Mutating a minibinder against a yeast Impact domain

The target is the Impact N-terminal domain-containing protein from Saccharomycetales, possibly a single domain of it: MRIWNESEILVDRKSKFQGRCCAIKSPDDVPELLQELVQGNKSVSKASHMHMFAWRVGDVVSVNASNSKKKPKSSKKHDSSENNTISIKNIQQGCADCGEAAAGQRLLTLLERTNVVNVLVIVTRWYGGTPLGSARFRHISGVAVESLKKGGFLP

The starting design is an 88-residue minibinder: GPSPKTARQFALIKITSEVYRVQNERLEGEDLSKALDKFFDAVAAFLRKFGKKLIKEAIKLISKKFKSLGFSKKEIKKIIKRLRKKLA

Predicted starting complex, target first:
């Protein structure tokens, strides 16, 4: 049984968006998780865009292990993410749009920019009948970020 | 990298995404002819990187997915014919 870290459902002009994420160890996990989600979730299986997604895996290497055993509290800068101080080796990554042009790449860029690894992030959209234009990308990113925060991948 | 099975699954997911892109662009008010042109360009460029067995599997998948989106048999035959021509 898979436990997803889920955003609340965002609604705009009757379109609905929901983000989900979970930890992964290997690219081989991804197709299985997508199939499991669709087969086990009737609401997702009826979505117009079942799983826009991105994933990253890699080996986390501590950048401060050799130089400091304790950090002064004042030395912590206001980074957008604690993950920005982590070095990652052997990165593998991928994404898919599931019909929302550029959506997969936007999600992958989000993971790259925040230096998040060993995660699969998914966004589901239920089309509401009204085109949203560029607003849909803000919603996609927003629900993805919310799910990543709930999963502890982002502060 | 991913296993050969997983790599093939990702390739087929990419193909499926391009089919759904046609439908999404139509729902967003785009001209169907322009949406299909983008589909042919993206799918042909992608499939040229793979062998004949994956191309055959992808064509079957494309047909199945367009049918599930409500495209007629006649429309699907035209789409597949244009794709094969672009791959030639």
């Amino acid at each position: 049984m898979r436990i997803w870290n889920e955003s609340e459902i965002l609604v705009d002009r009757k379109s609905k968006f929901q983000g989900r994420c979970c930890a992964i160890k290997s690219p081989d996990d991804v197709p299985e998780l997508l199939q499991e989600l669709v087969q086990g979730n009737k609401s997702v299986s009826k979505a117009s865009h079942m799983h826009m997604f991105a994933w990253r895996v890699g080996d986390v290497v501590s950048v401060n292990a050799s130089n400091s055993k304790k950090k002064p509290k004042s030395s912590k800068k206001h980074d957008s993410s604690e993950n920005n101080t982590i070095s990652i080796k052997n990165i593998q990554q991928g994404c898919a749009d599931c019909g929302e042009a550029a959506a997969g790449q936007r999600l992958l860029t989000l993971l790259e920019r925040t230096n998040v690894v060993n995660v699969l992030v998914i966004v589901t959209r239920w089309y509401g009948g009204t085109p949203l234009g560029s607003a849909r990308f803000r919603h996609i990113s927003g629900v993805a970020v919310e799910s990543l925060k709930k999963g502890g991948f982002l502060p | 990298g991913p296993s050969p099975k997983t790599a093939r699954q990702f390739a087929l997911i990419k193909i499926t995404s391009e089919v759904y892109r046609v439908q999404n662009e139509r729902l967003e008010g785009e001209d169907l002819s322009k949406a299909l042109d983008k589909f042919f360009d993206a799918v042909a460029a992608f499939l040229r990187k793979f062998g004949k067995k994956l191309i055959k599997e992808a064509i079957k998948l494309i047909s199945k997915k367009f049918k599930s989106l409500g495209f007629s048999k006649k429309e699907i035959k035209k789409i597949i014919k244009r794709l094969r021509k672009k791959l030639a």

The binder lays its first helix across the site. At one end, target residues V30, P31, F53 and W55 form a hydrophobic patch beside the acidic D28. The middle is the target loop from D97 to A101, and toward the other end lie the target's H49, M50, Y127 and P131. All structures and changes in binding here are computed, not measured.

The first variant is T6K/Q9L/F10Y. Binder T6 hydrogen-bonds to target D28, Q9 rests on target P31, and F10 sits in the hydrophobic patch. In the prediction, these mutations seem to hurt binding badly. No reliable bound arrangement emerges, though lost hydrogen bonding or a hydroxyl in the patch could be responsible.

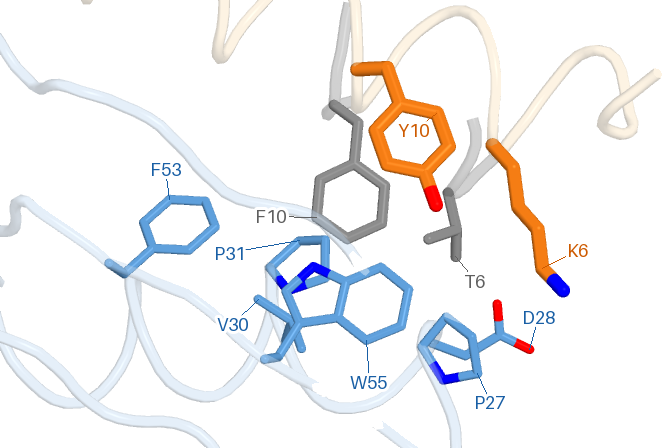
F10Y and T6K laid onto the earlier design's pose near target D28, F53 and W55, with old side chains gray, new ones orange and target residues blue. Only one of the repeated predictions is pictured each time, with dashes for its possible hydrogen bonds; the text goes by what most predictions agree on, which may be fewer bonds.

F10V/R21L/N24W changes the same phenylalanine, along with R21, which touches target G99 and A101, and N24, which hydrogen-bonds to target H49 and the G99 backbone. The substitutions greatly reduce predicted affinity. The binder's placement becomes uncertain; valine may underfill the patch, and tryptophan may crowd the loops.

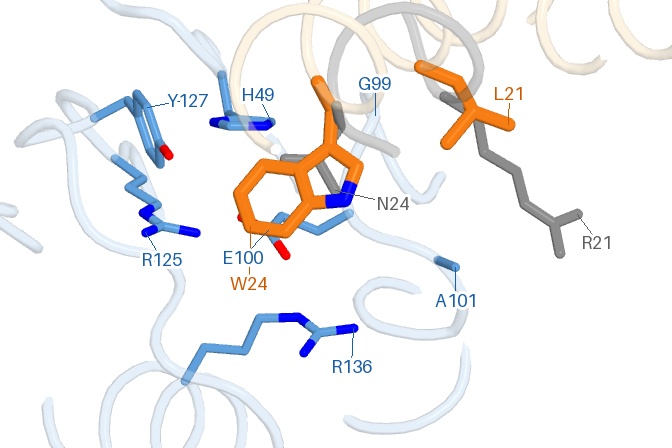
N24W and R21L beside target H49, G99 and A101.

T6N/Q9Y/S17T alters the residues facing target D28 and P31, plus S17, which hydrogen-bonds to the backbone of target C98. With the binder so modified, its computed affinity falls steeply. There is no dependable complex to inspect, but even similar polar side chains can misplace a hydrogen bond.

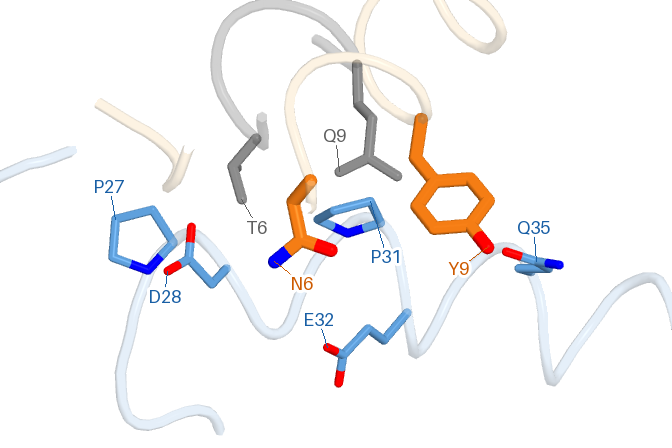
T6N and Q9Y near target D28 and P31.

In G1E/I13V/N24D, the original G1 makes a backbone hydrogen bond to target Q92, I13 leans on target F53, and N24 bridges target H49 and G99. Predicted binding is severely impaired. The binder finds no clear position, so the mutations cannot be told apart, and the starting design remains the running best.

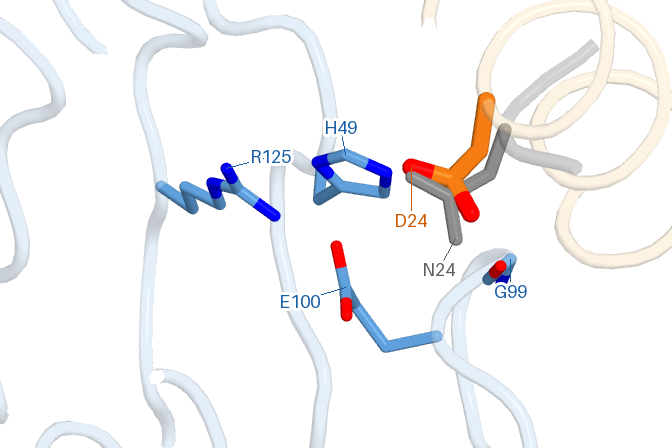
N24D among target H49, G99, E100 and R125.

N24H replaces that bridging asparagine alone. Under this mutation, predicted affinity goes up sharply, and the variant becomes the running best. H24 keeps a hydrogen bond to target H49 and trades contact with target G99 for Y127, which binder E28 now also touches. Histidine probably suits the spot because it combines hydrogen bonding with a flat ring that can lie against aromatic neighbors.

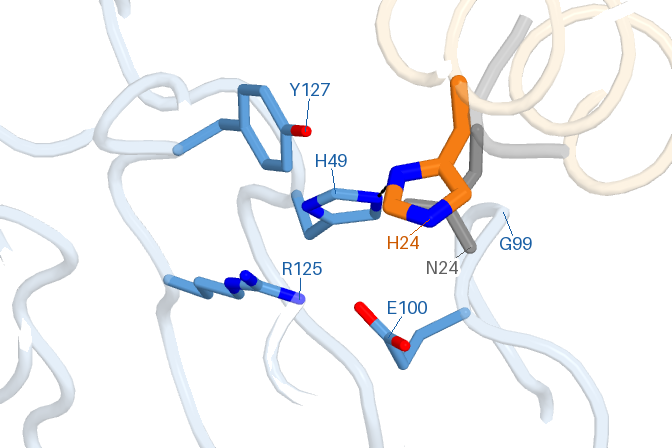
N24H beside target H49, G99 and Y127.

Built on N24H, P2H/R21L/H24I replaces the new histidine, along with P2, which grazes target P27, D28 and Q92, and R21, now resting on target A101. The combination seems to hurt modelled binding greatly. No trustworthy pose results, though isoleucine's inability to hydrogen-bond to target H49 may contribute.

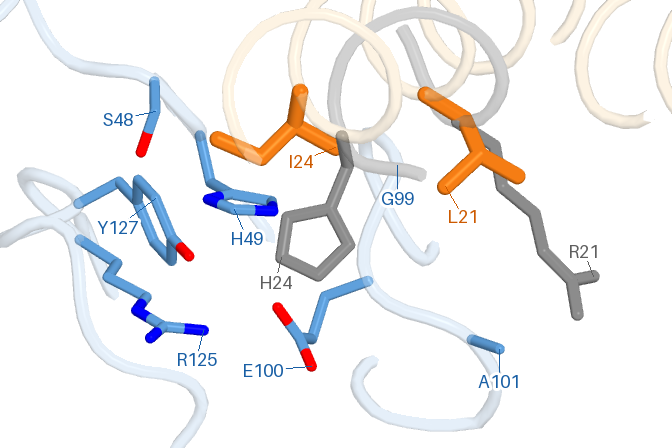
H24I and R21L near target H49, A101 and Y127.

F10V/K14A shrinks both the phenylalanine in the hydrophobic patch and a lysine with no lasting target contact. The pair strongly reduces expected affinity. The bound position is unresolved, but losing the aromatic ring is the likelier cause.

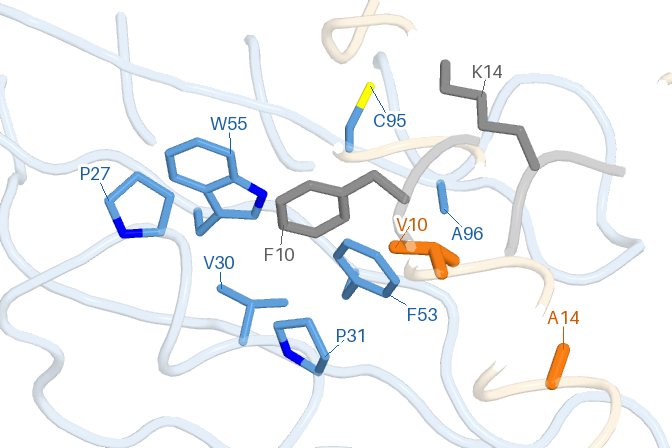
F10V and K14A with target F53, W55 and C95.

K14R changes only that unengaged lysine. Computed affinity holds about steady, and the running best keeps K14. Arginine finds no stable partner either, which presumably explains why swapping one positive charge for another matters little.

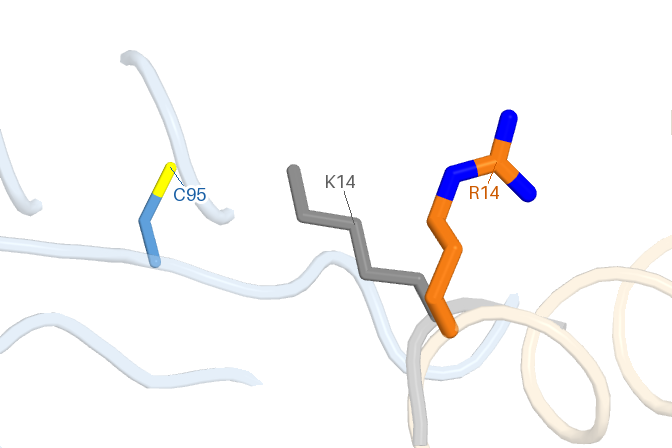
K14R with target C95.

Y20T/R21A/H24R replaces Y20, which lies against target M50 and C98, R21 on target A101, and H24 on target H49 and Y127. Binding is predicted to be heavily impaired. The complex is too uncertain to read, but two shortened side chains and a long, charged one plausibly fit these loops poorly.

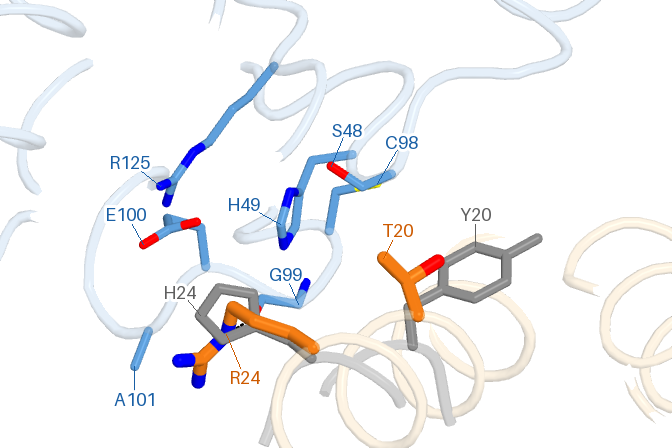
H24R and Y20T near target H49, C98 and G99.

F10A removes just the ring that contacts target V30, P31, F53 and W55. Modelled affinity goes down drastically, and no convincing pose remains. This single mutation isolates binder F10, suggesting that filling the hydrophobic patch anchors the helix. That reading also fits the earlier valine variants.

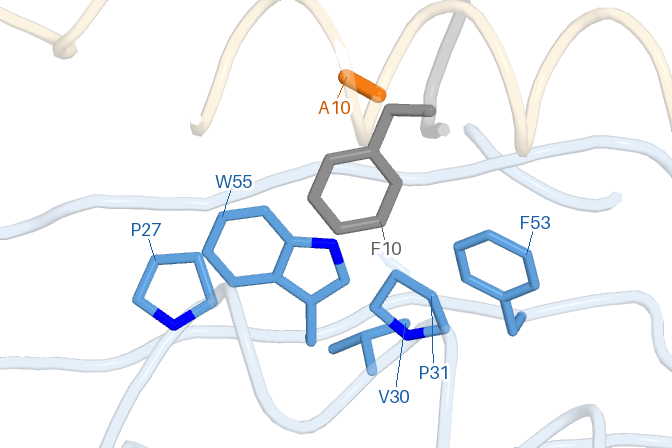
F10A at target V30, P31, F53 and W55.

G1K/Q9Y changes the glycine bonded to target Q92 and the glutamine on target P31. It seems to hurt predicted binding severely. Both new residues keep those contacts, but binder F10 loses touch with target P31. Perhaps the bulky tyrosine unsettles its neighbor, although the lysine cannot be ruled out.

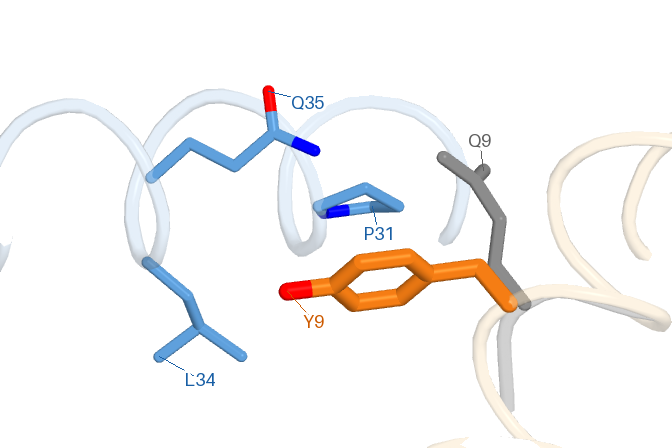
Q9Y beside target P31, L34 and Q35.

P2Y/S3T/R21M alters the lightly engaged P2, R21 on target A101, and S3, which hydrogen-bonds to target D28 through both backbone and side chain. These substitutions reduce computed affinity by a wide margin. Y2 reaches target P27 and W55, M21 adds target G99, and binder I13 gains target P31, but T3 only brushes D28. The extra packing apparently fails to repay the lost hydrogen bonds.

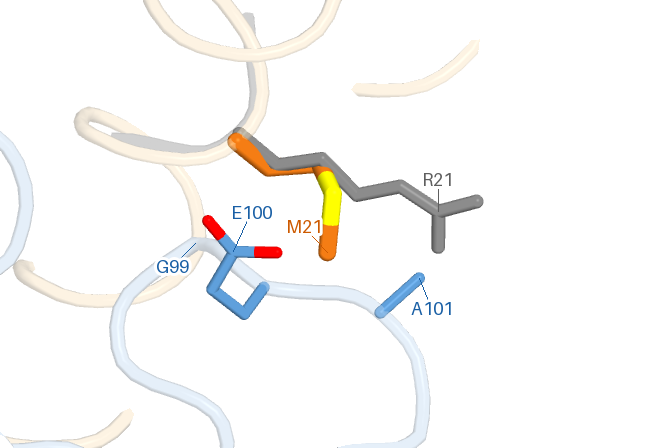
R21M against target G99, E100 and A101.

H24L/L27K replaces two residues that touch target Y127, the histidine also being bonded to target H49. With these changes, expected affinity falls a long way. L24 still touches both target rings and K27 still meets Y127, but the hydrogen bond is gone. That loss may be the cost, as may the new charge at position 27.

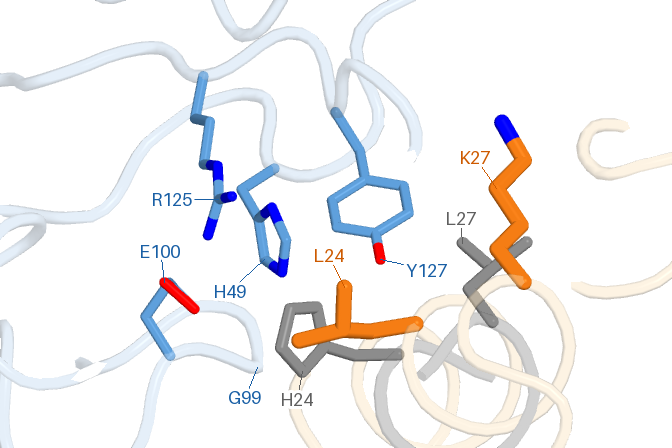
H24L and L27K beside target H49 and Y127.

S17D/Y20F, still on the N24H background, changes the serine bonded to the target's C98 backbone and the tyrosine on target M50 and C98. Predicted binding is improved, and both mutations join the running best. D17 hydrogen-bonds to the backbone of both target D97 and C98, while F20 keeps the tyrosine's contacts. Elsewhere, binder I13 gains target P31, R21 leaves target A101, and H24 leaves target Y127. A carboxylate can accept bonds from adjacent backbone amides, a plausible source of the gain, though neither mutation is tested alone.

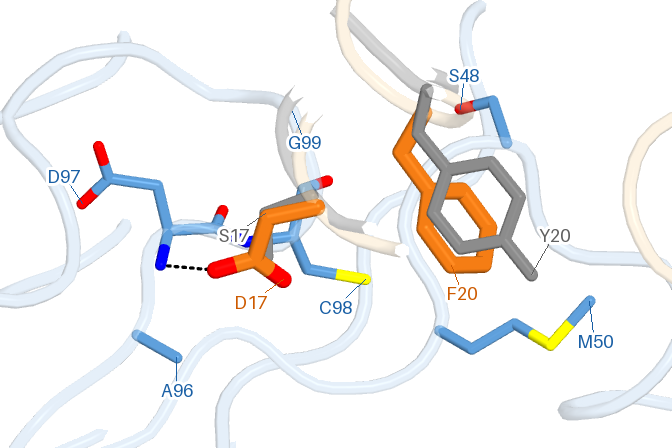
S17D and Y20F against target M50, D97 and C98.

I15V/L54F/K65R changes I15 in the binder's first helix and L54 in its third, neither in steady contact with the target, plus K65, also in the third, which skims target M50. Modelled affinity goes up, and all three are carried forward. R65 now lies against M50, V15 and F54 stay off the interface, and binder I13 loses target P31. Arginine's broad end may cover methionine better, but changes within the binder could also contribute.

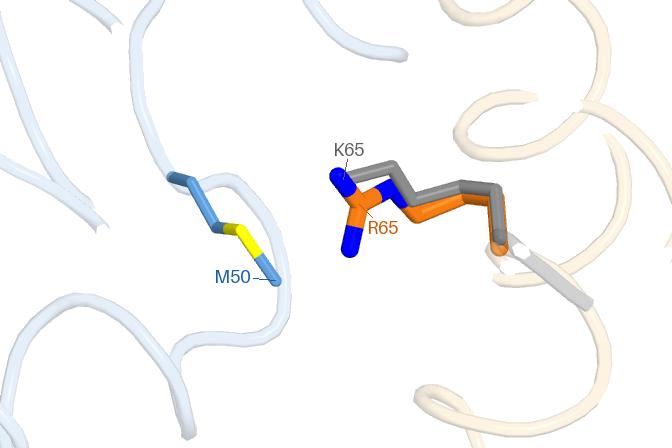
K65R beside target M50.

The best design overall, predicted to bind far better than the start, carries I15V/S17D/Y20F/N24H/L54F/K65R: GPSPKTARQFALIKVTDEVFRVQHERLEGEDLSKALDKFFDAVAAFLRKFGKKFIKEAIKLISKRFKSLGFSKKEIKKIIKRLRKKLA

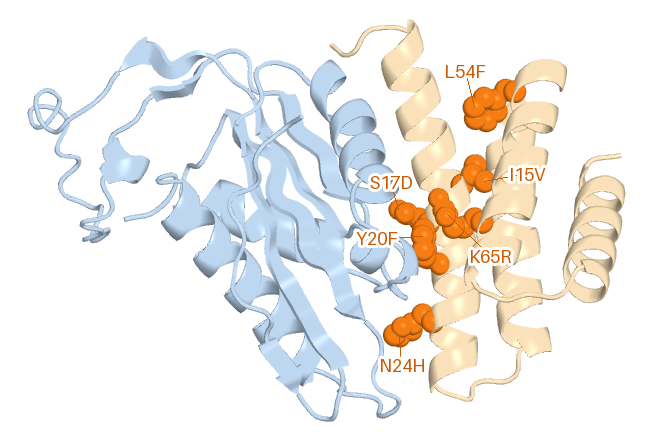
The final complex, with the target pale blue, the binder pale orange and side chains that differ from the start as orange spheres.

For this target, the predictions favor phenylalanine at binder position 10 to fill the hydrophobic patch, flanked by Q9 and I13, and histidine at 24 to hydrogen-bond with target H49. Single mutations support F10 and H24; the other preferences rest on grouped changes. These include the small hydroxyl residues S3 and T6 at target D28, aspartate at 17 for the target's D97 and C98 backbone, F20 and R65 around target M50, and leucine at 27 against target Y127. The predictions disfavor shrinking position 10 and, less certainly, a bulky ring at 9, a purely hydrophobic residue at 24, or giving up hydrogen bonds to target D28 for extra packing.